Engineer: The target is a DUF4177 domain-containing protein from a Flavobacteriales bacterium, possibly just one domain of it.

Target sequence: MGLGLGAITLLALRPSPQAATYQWKQFSTIESVVPAGLGRSRVITSGPDGQAIEKEMKNFYSIAGINFTNVALNDRTIVETITAYTADGWELFTVTTGVNSPAEDKGGTGIFITRYLFRKAV

Starting binder, a nanobody: EVKLVESGGGLVQPGGSLRLSCAASGSISSFLEMGWYRQTPGKQRDLVADILNTGVAFYGDSVKGRFTISRDNTKNTVYLQMNSLKPEDTAVYYCYGEGSNRVYYWGQGTQVTVSS

Modelled complex:
Amino acid sequence: MGLGLGAITLLALRPSPQAATYQWKQFSTIESVVPAGLGRSRVITSGPDGQAIEKEMKNFYSIAGINFTNVALNDRTIVETITAYTADGWELFTVTTGVNSPAEDKGGTGIFITRYLFRKAV
Amino acid sequence: EVKLVESGGGLVQPGGSLRLSCAASGSISSFLEMGWYRQTPGKQRDLVADILNTGVAFYGDSVKGRFTISRDNTKNTVYLQMNSLKPEDTAVYYCYGEGSNRVYYWGQGTQVTVSS
């Protein structure tokens, strides 16, 4: 019984999916909803050697309340980052949002994490 | 095959200015982003500035308002204008660039010394 040959033949006859193999890349935004401009909003990427790079974004609130100019500037930063990635051949695959809420007794305080996941066929 | 070469470091008095340059040598089509880290002995590496191929720039908190990053995509060169230098800016400054397929390139570093 050619069990060894049969095993090799069976492996050869079970083709892997021939879909493209992908490289993956991500950036994240952390956006805090803290009044009076006290938030620490950031774009986070994985830089050289895997060390996180924290890049400043604008906070949505100022002392005068919601700062719509800052909202628009953050939107532009996000669009420009997506544009930079797609210009380098990355395709936006999915966007996910989660919440980190560290203060249970502080209503209206939260930190949103949005992850922008990209892929590139190899 | 590709090397990043820094220049422009040196000794300067507090309050002074320096301009760093980092040019890619070798064959490469583009960088997604380029930037600068700095490191002092015994400390973790600090992000100084980062710039995307679109021209969007980011700065570390300690240098914001004093340093300006720019790039020339046709020369694959990044620049760091450092104004109002402080002794705390003393470090080795490393250029980096991310090319296609998440390949990272580093320079050898250039020393910046701010001494009163």
């Amino acid at each position: 019984m050619g069990l060894g040959l049969g095993a090799i033949t069976l492996l050869a006859l079970r083709p892997s999916p021939q879909a493209a193999t992908y490289q993956w890349k991500q950036f994240s935004t952390i956006e805090s909803v803290v009044p009076a401009g006290l938030g620490r909003s950031r774009v986070i990427t994985s830089g050289p050697d895997g060390q996180a790079i924290e890049k400043e974004m604008k906070n949505f609130y100022s002392i005068a309340g919601i700062n719509f100019t800052n909202v628009a500037l953050n939107d532009r930063t996000i669009v420009e980052t997506i544009t930079a990635y797609t210009a380098d051949g990355w395709e936006l695959f999915t966007v996910t949002t989660g919440v980190n809420s560290p203060a249970e007794d502080k209503g209206g305080t939260g930190i949103f994490i949005t992850r922008y996941l990209f892929r590139k066929a190899v | 095959e590709v090397k990043l070469v820094e220049s422009g470091g040196g000794l300067v008095q507090p309050g002074g200015s320096l301009r760093l340059s980092c040019a890619a040598s070798g064959s490469i089509s583009s960088f997604l982003e380029m930037g600068w880290y700095r490191q002092t002995p015994g400390k973790q590496r600090d992000l100084v500035a980062d710039i995307l191929n679109t021209g969007v720039a980011f700065y570390g908190d300690s240098v914001k308002g004093r340093f300006t990053i720019s790039r020339d995509n046709t020369k694959n060169t990044v620049y760091l204008q450092m104004n109002s230098l402080k002794p705390e800016d003393t470090a080795v400054y490393y250029c980096y660039g991310e090319g296609s397929n998440r390949v990272y390139y580093w320079g050898q570093g250039t020393q910046v010394t701010v001494s009163s």

What is the site like?

Analyst: It spans a target helix, roughly Thr77 to Asp88, and neighbouring strands carrying Lys25, Pro48 and Lys55. Numbering is sequential along each chain, with no antibody scheme. Every structure and outcome here is computed rather than measured. Each design mutates the best binder so far, called the parent.

Engineer: Binder Ser30 in CDR1 grazes target Asp88, and Phe58 in CDR2 packs on target Lys55 and Thr77. Do S30R and F58H together make a better binder?

Analyst: No, a worse one is predicted, so the parent stays. The complex has no reliable pose. Histidine may replace phenylalanine's packing poorly, but either mutation could be responsible.

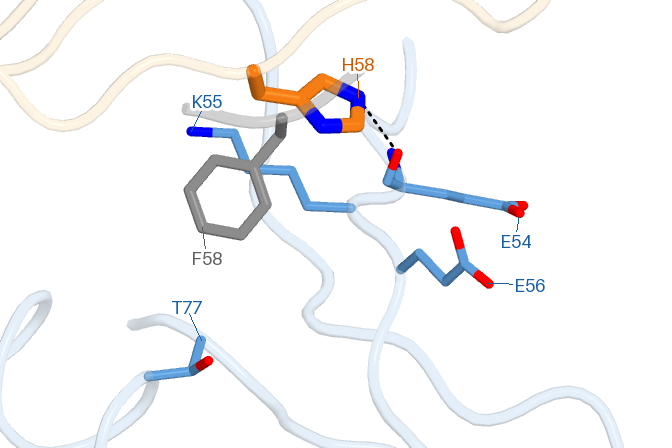
F58H near target Lys55 and Thr77, with the old side chain gray, the new one orange and target residues blue. Dashes in these pictures mark polar contacts in a single prediction; the description keeps to bonds found in a majority of the models.

Engineer: Binder Val56 in CDR2 rests against Glu80 on the target helix. How does V56L compare with the parent?

Analyst: It probably outperforms it, and becomes the new parent. Leucine keeps Glu80 and also reaches target Thr77, while binder Trp106 gains a hydrogen bond to target Asp49. The longer side chain likely covers more of the helix.

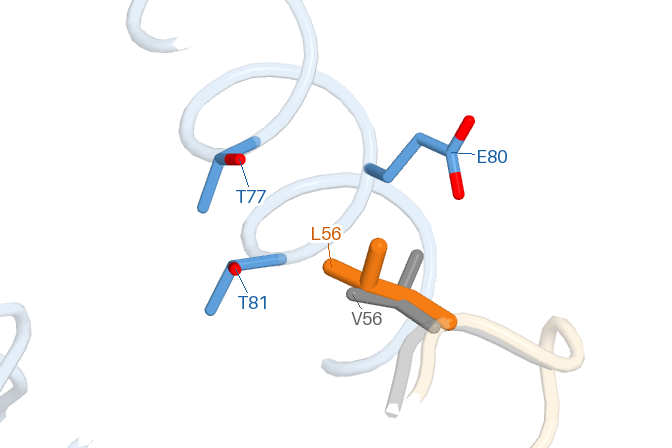
V56L with target Thr77, Glu80 and Thr81.

Engineer: In CDR3, Ser100 brushes target Asp88 and Lys120. Tyr104 packs along target Ser46, Gly47 and Pro48, hydrogen-bonding to the Ser46 backbone. What follows from S100I with Y104D?

Analyst: Decline, predicted to be large. Ile100 finds no lasting contact. Asp104 bonds to the backbone of target Asp49, but sits near that residue's negative charge. Repulsion and lost ring packing are plausible causes, though Ile100 may contribute.

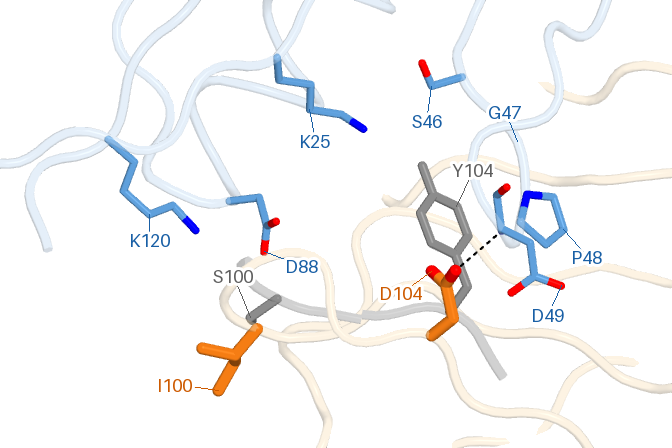
Y104D and S100I with target Ser46, Pro48, Asp49, Asp88 and Lys120.

Engineer: Thr54 in CDR2 lies on target Thr83 and Ala84, and Phe58 on target Val43, Lys55 and Thr77. Would skipping T54I with F58L mean missing a better binder?

Analyst: No, predicted binding falls sharply. No dependable pose emerges, so contacts cannot explain the loss or divide it between the mutations.

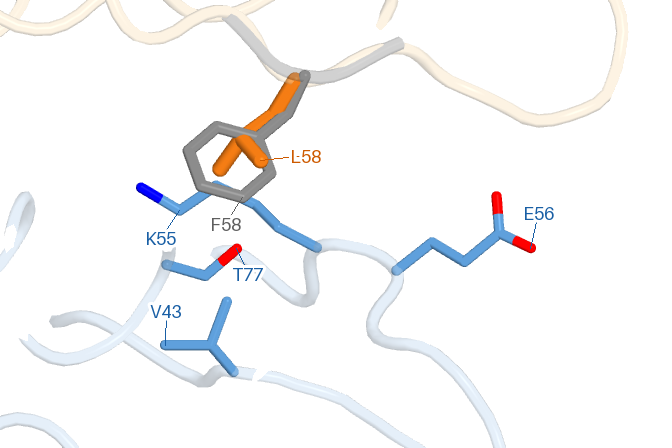
F58L, laid onto the parent's pose, with target Val43, Lys55 and Thr77.

Engineer: Gly99 in CDR3 only skims target Asp88. Does G99H make the binder less sticky?

Analyst: No, it is predicted to be about equally sticky, and the parent stays. Histidine makes no consistent target contact, which suggests the added bulk has little to engage.

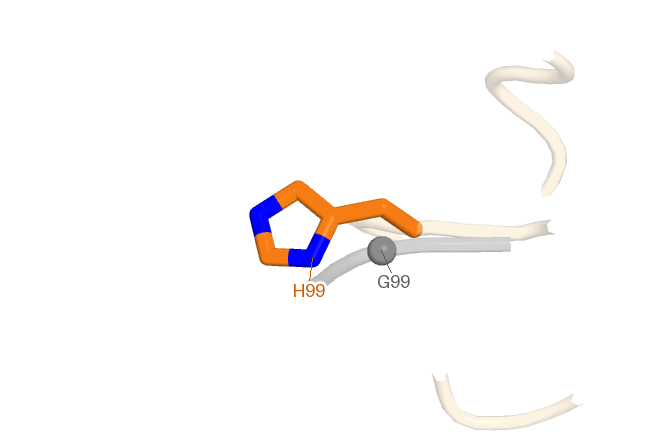
G99H, with no target residue close enough to draw.

Engineer: Arg102 in CDR3 hydrogen-bonds to the backbone of target Trp24 and packs on target Lys25 and Trp90. Where does R102P land relative to the parent?

Analyst: Below it, in the prediction. Proline retains only the Trp90 contact. It has neither arginine's reach nor a hydrogen-bond donor, which probably costs it the hold on the strand.

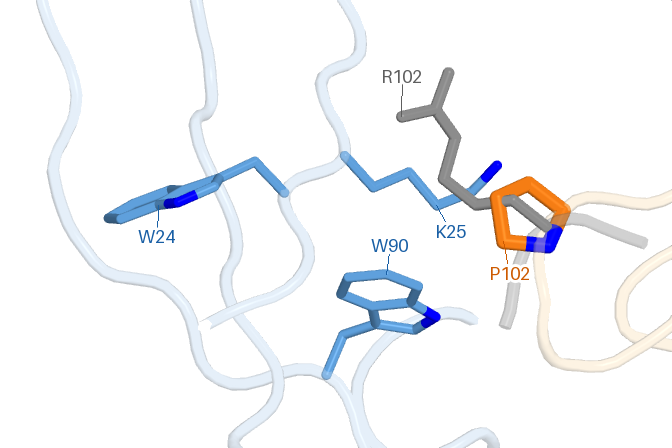
R102P with target Trp24, Lys25 and Trp90.

Engineer: Leu52 in CDR2 sits on Thr81 and Ala84 of the target helix. Does L52Q improve the binder?

Analyst: No, it is predicted to be much worse. Glutamine still touches Ala84 and hydrogen-bonds to Thr81, but binder Arg45 loses its salt bridge to target Asp49. This patch seems to prefer nonpolar packing, since one hydrogen bond may not repay the cost of burying an amide.

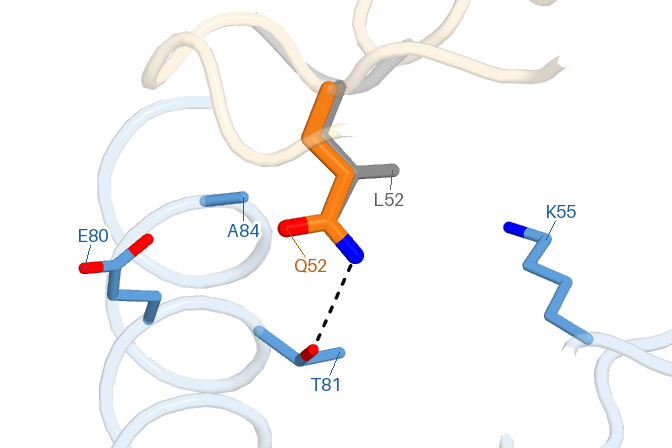
L52Q with target Thr81 and Ala84.

Engineer: Binder Tyr104 still lies along target Ser46 to Pro48. How do you rate Y104R alone?

Analyst: It probably underperforms the parent. Arginine makes only glancing contact with target Ser46, Gly47 and Asp49, and forms no salt bridge. A flat ring appears to fit this stretch better than a flexible, charged chain.

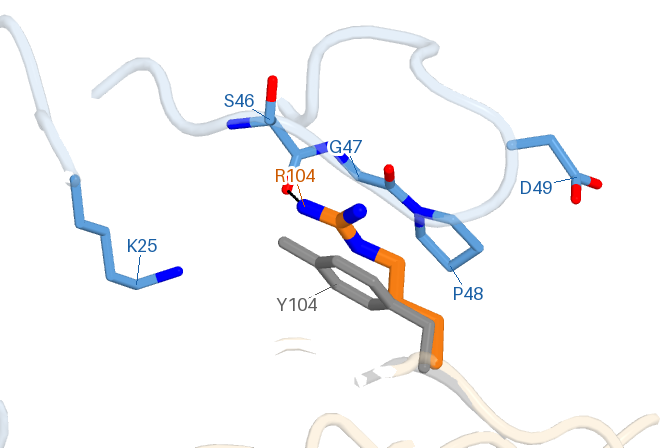
Y104R with target Ser46, Gly47, Pro48 and Asp49.

Engineer: Binder Leu56 covers target Thr77 and Glu80. What is the verdict on L56S?

Analyst: Decline, and a steep one as modelled. Serine hydrogen-bonds to target Lys55 but gives up the helix packing, and binder Leu52 loses target Thr81. With serine below leucine and valine below it too, nonpolar reach seems to matter here.

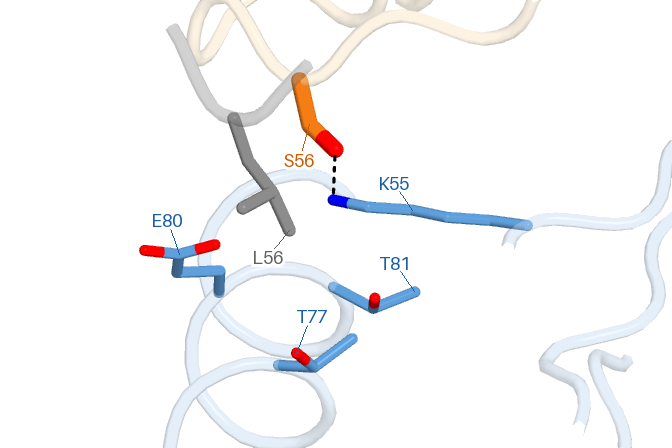
L56S with target Lys55, Thr77, Glu80 and Thr81.

Engineer: Asn101 in CDR3 touches target Gln23 and hydrogen-bonds to target Lys120, while Tyr104 lines target Ser46 to Pro48. Would omitting N101G with Y104L cost us a better binder?

Analyst: No, binding is expected to weaken. Glycine has no stable contact and leucine keeps only Pro48. The pose shifts, breaking the salt bridges from binder Glu33 and Asp50 to target Lys55, and Glu33 pairs with target Lys25 instead. Both mutations remove contacts, so either could matter.

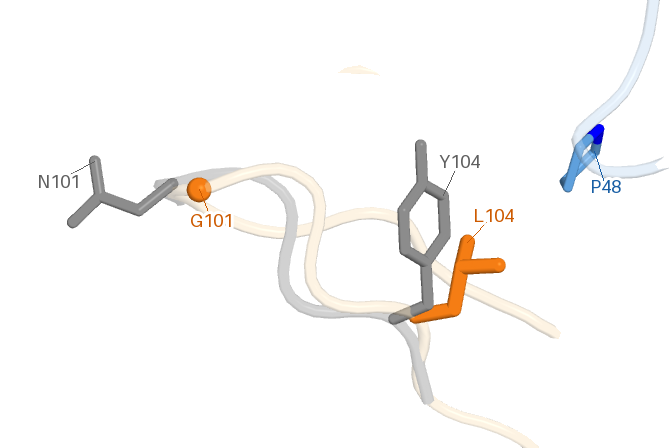
Y104L and N101G with target Pro48, the old binder laid onto the new pose.

Engineer: Asn53 in CDR2 packs on target Ala84 and hydrogen-bonds to its backbone. Does N53D reduce stickiness?

Analyst: Yes, greatly, according to the prediction, and no trustworthy pose remains. Aspartate cannot donate a hydrogen bond as asparagine's amide does, and would put negative charge near target Asp88. Either may explain the loss.

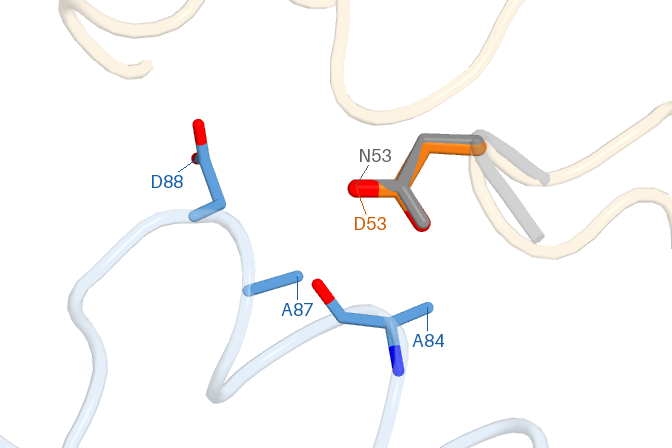
N53D, laid onto the parent's pose, with target Ala84, Ala87 and Asp88.

Engineer: Binder Phe58 contacts target Val43, Lys55 and Thr77, and Tyr104 contacts target Ser46 to Pro48. Where does F58Y with Y104T land?

Analyst: Far below the parent, as computed. Tyr58 lies along target Ile53, Glu54 and Lys55, and Thr104 touches only Pro48. Binder Asn53 also loses its bond to target Ala84. Losing the ring at 104 fits the earlier declines, but the two effects cannot be separated.

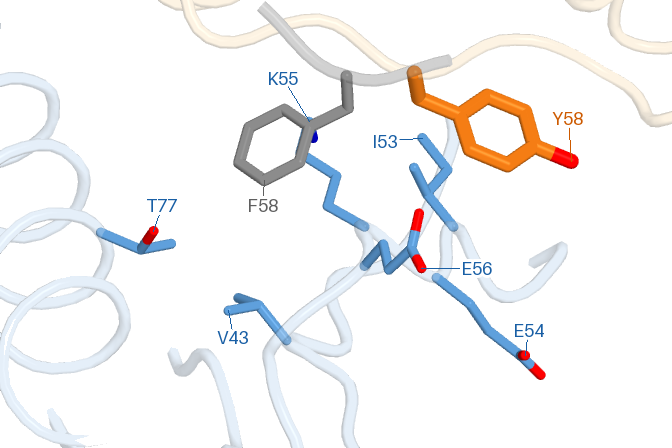
F58Y with target Val43, Ile53, Glu54, Lys55 and Thr77.

Engineer: Binder Leu56 packs on target Thr77 and Glu80, and Ser100 is just within reach of target Asp88 and Lys120. Do L56Y and S100D make a better binder?

Analyst: Yes, they are predicted to, and this becomes the parent. Tyrosine keeps both contacts, adds target Arg76 and hydrogen-bonds to Thr77. Asp100 has no steady partner. Wider coverage of the helix is a plausible reason, though neither mutation is tested alone.

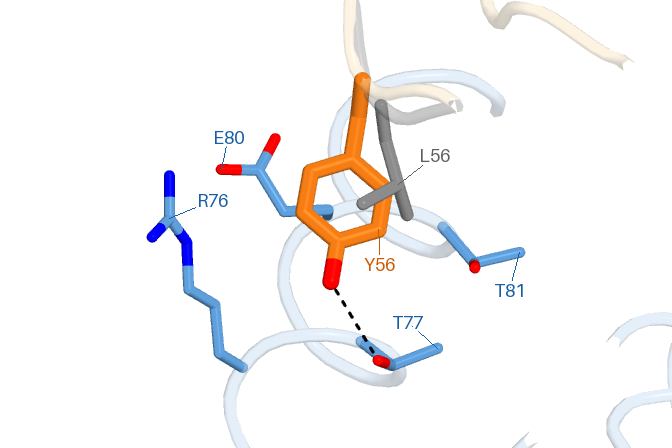
L56Y with target Arg76, Thr77 and Glu80.

Engineer: Glu33 in CDR1 forms a salt bridge with target Lys55, and Tyr56 lies on target Arg76, Thr77 and Glu80. How does E33R with Y56L compare?

Analyst: It probably outperforms the parent, and replaces it, with Asp100 carried along. Arg33 hydrogen-bonds to target Thr45 and the Ser46 backbone, while Leu56 packs on target Lys55 and Thr77. Binder Asp50 loses its own salt bridge to Lys55 and settles against target Ile53. New bonds to the strand may outweigh the lost charge pairs, but the credit belongs to the two mutations together.

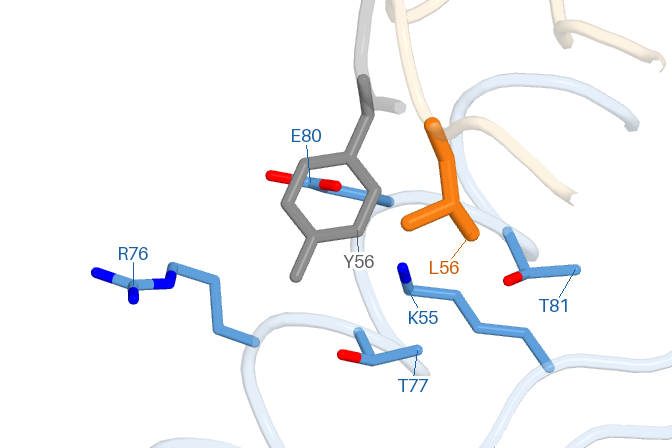
Y56L with target Lys55, Arg76, Thr77 and Glu80.

Engineer: Binder Ser30 is at the fringe of target Asp88, and Asn101 rests on target Gln23. How would you sum up S30Y with N101L?

Analyst: Decline, a large one in the prediction. The pose becomes too uncertain for contacts to show which mutation is responsible.

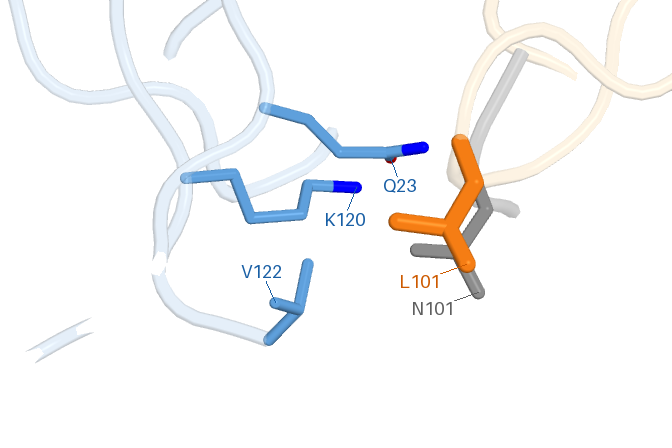
N101L, laid onto the parent's pose, with target Gln23, Lys120 and Val122.

Engineer: Binder Thr54 hydrogen-bonds to the backbone of target Glu80 and packs on Glu80, Thr83 and Ala84. Leu56 touches target Lys55 and Thr77. Would passing over T54Y with L56V forfeit a better binder?

Analyst: No, predicted binding drops. Tyrosine reaches target Ala87 but loses the backbone bond, and valine touches only Glu80. Valine has already trailed leucine here, so Tyr54 need not be the cause.

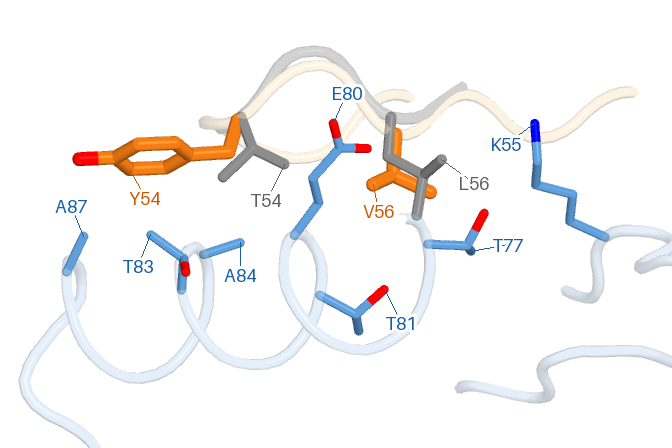
T54Y and L56V with target Thr77, Glu80, Thr83, Ala84 and Ala87.

Engineer: Phe31 in CDR1 makes marginal contact with target Asp88. Is the binder less sticky with F31Y?

Analyst: No, predicted stickiness is about the same, and the parent stays. Tyrosine remains just as peripheral, so its hydroxyl probably has little to do.

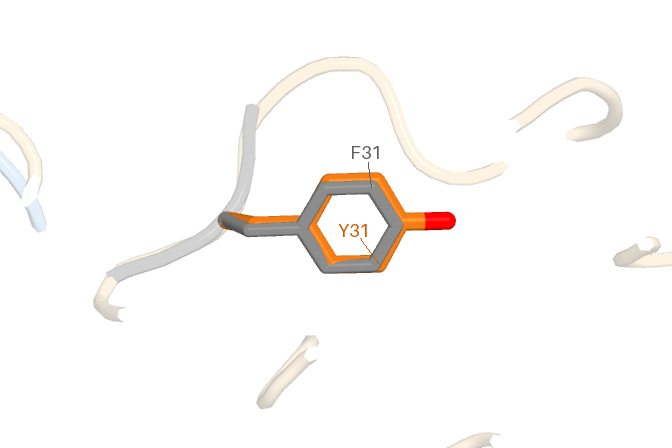
F31Y, with no target residue near enough to draw.

Engineer: Which design is best overall?

Analyst: The one carrying E33R, V56L and S100D relative to the start. It is predicted to bind far better, with a confidently modelled interface.

Final sequence: EVKLVESGGGLVQPGGSLRLSCAASGSISSFLRMGWYRQTPGKQRDLVADILNTGLAFYGDSVKGRFTISRDNTKNTVYLQMNSLKPEDTAVYYCYGEGDNRVYYWGQGTQVTVSS

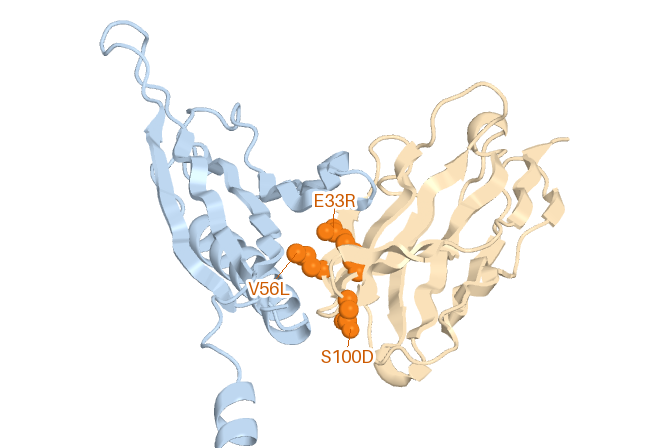
The final complex, with the target pale blue, the binder pale orange and side chains that differ from the start as orange spheres.

Engineer: What does this target want from a binder?

Analyst: The predictions favor close packing on its helix by CDR2: nonpolar Leu52, an amide at 53 for the target's Ala84 backbone, and a sizeable side chain at 56, leucine or perhaps tyrosine. Binder Thr54 and Phe58 look worth keeping, although they change only in pairs of mutations, and Leu32 in CDR1 bridges helix and strand throughout most of the designs with a clear pose.

On the target's strands and nearby Trp90, they favor binder Arg102 at Trp24 and Lys25, and the Tyr104 ring at Gly47 and Pro48. The best design also has binder Arg33 bonding to target Thr45 and Ser46, and Glu98 pairing with target Lys25. Salt bridges to target Lys55 appear dispensable, and the changes at binder positions 31 and 99 make little difference.

The predictions argue against glutamine at binder position 52, aspartate at 53, small side chains at 56, proline at 102 and losing the ring at 104. Here, trading good packing for a single hydrogen bond tends to lower predicted binding.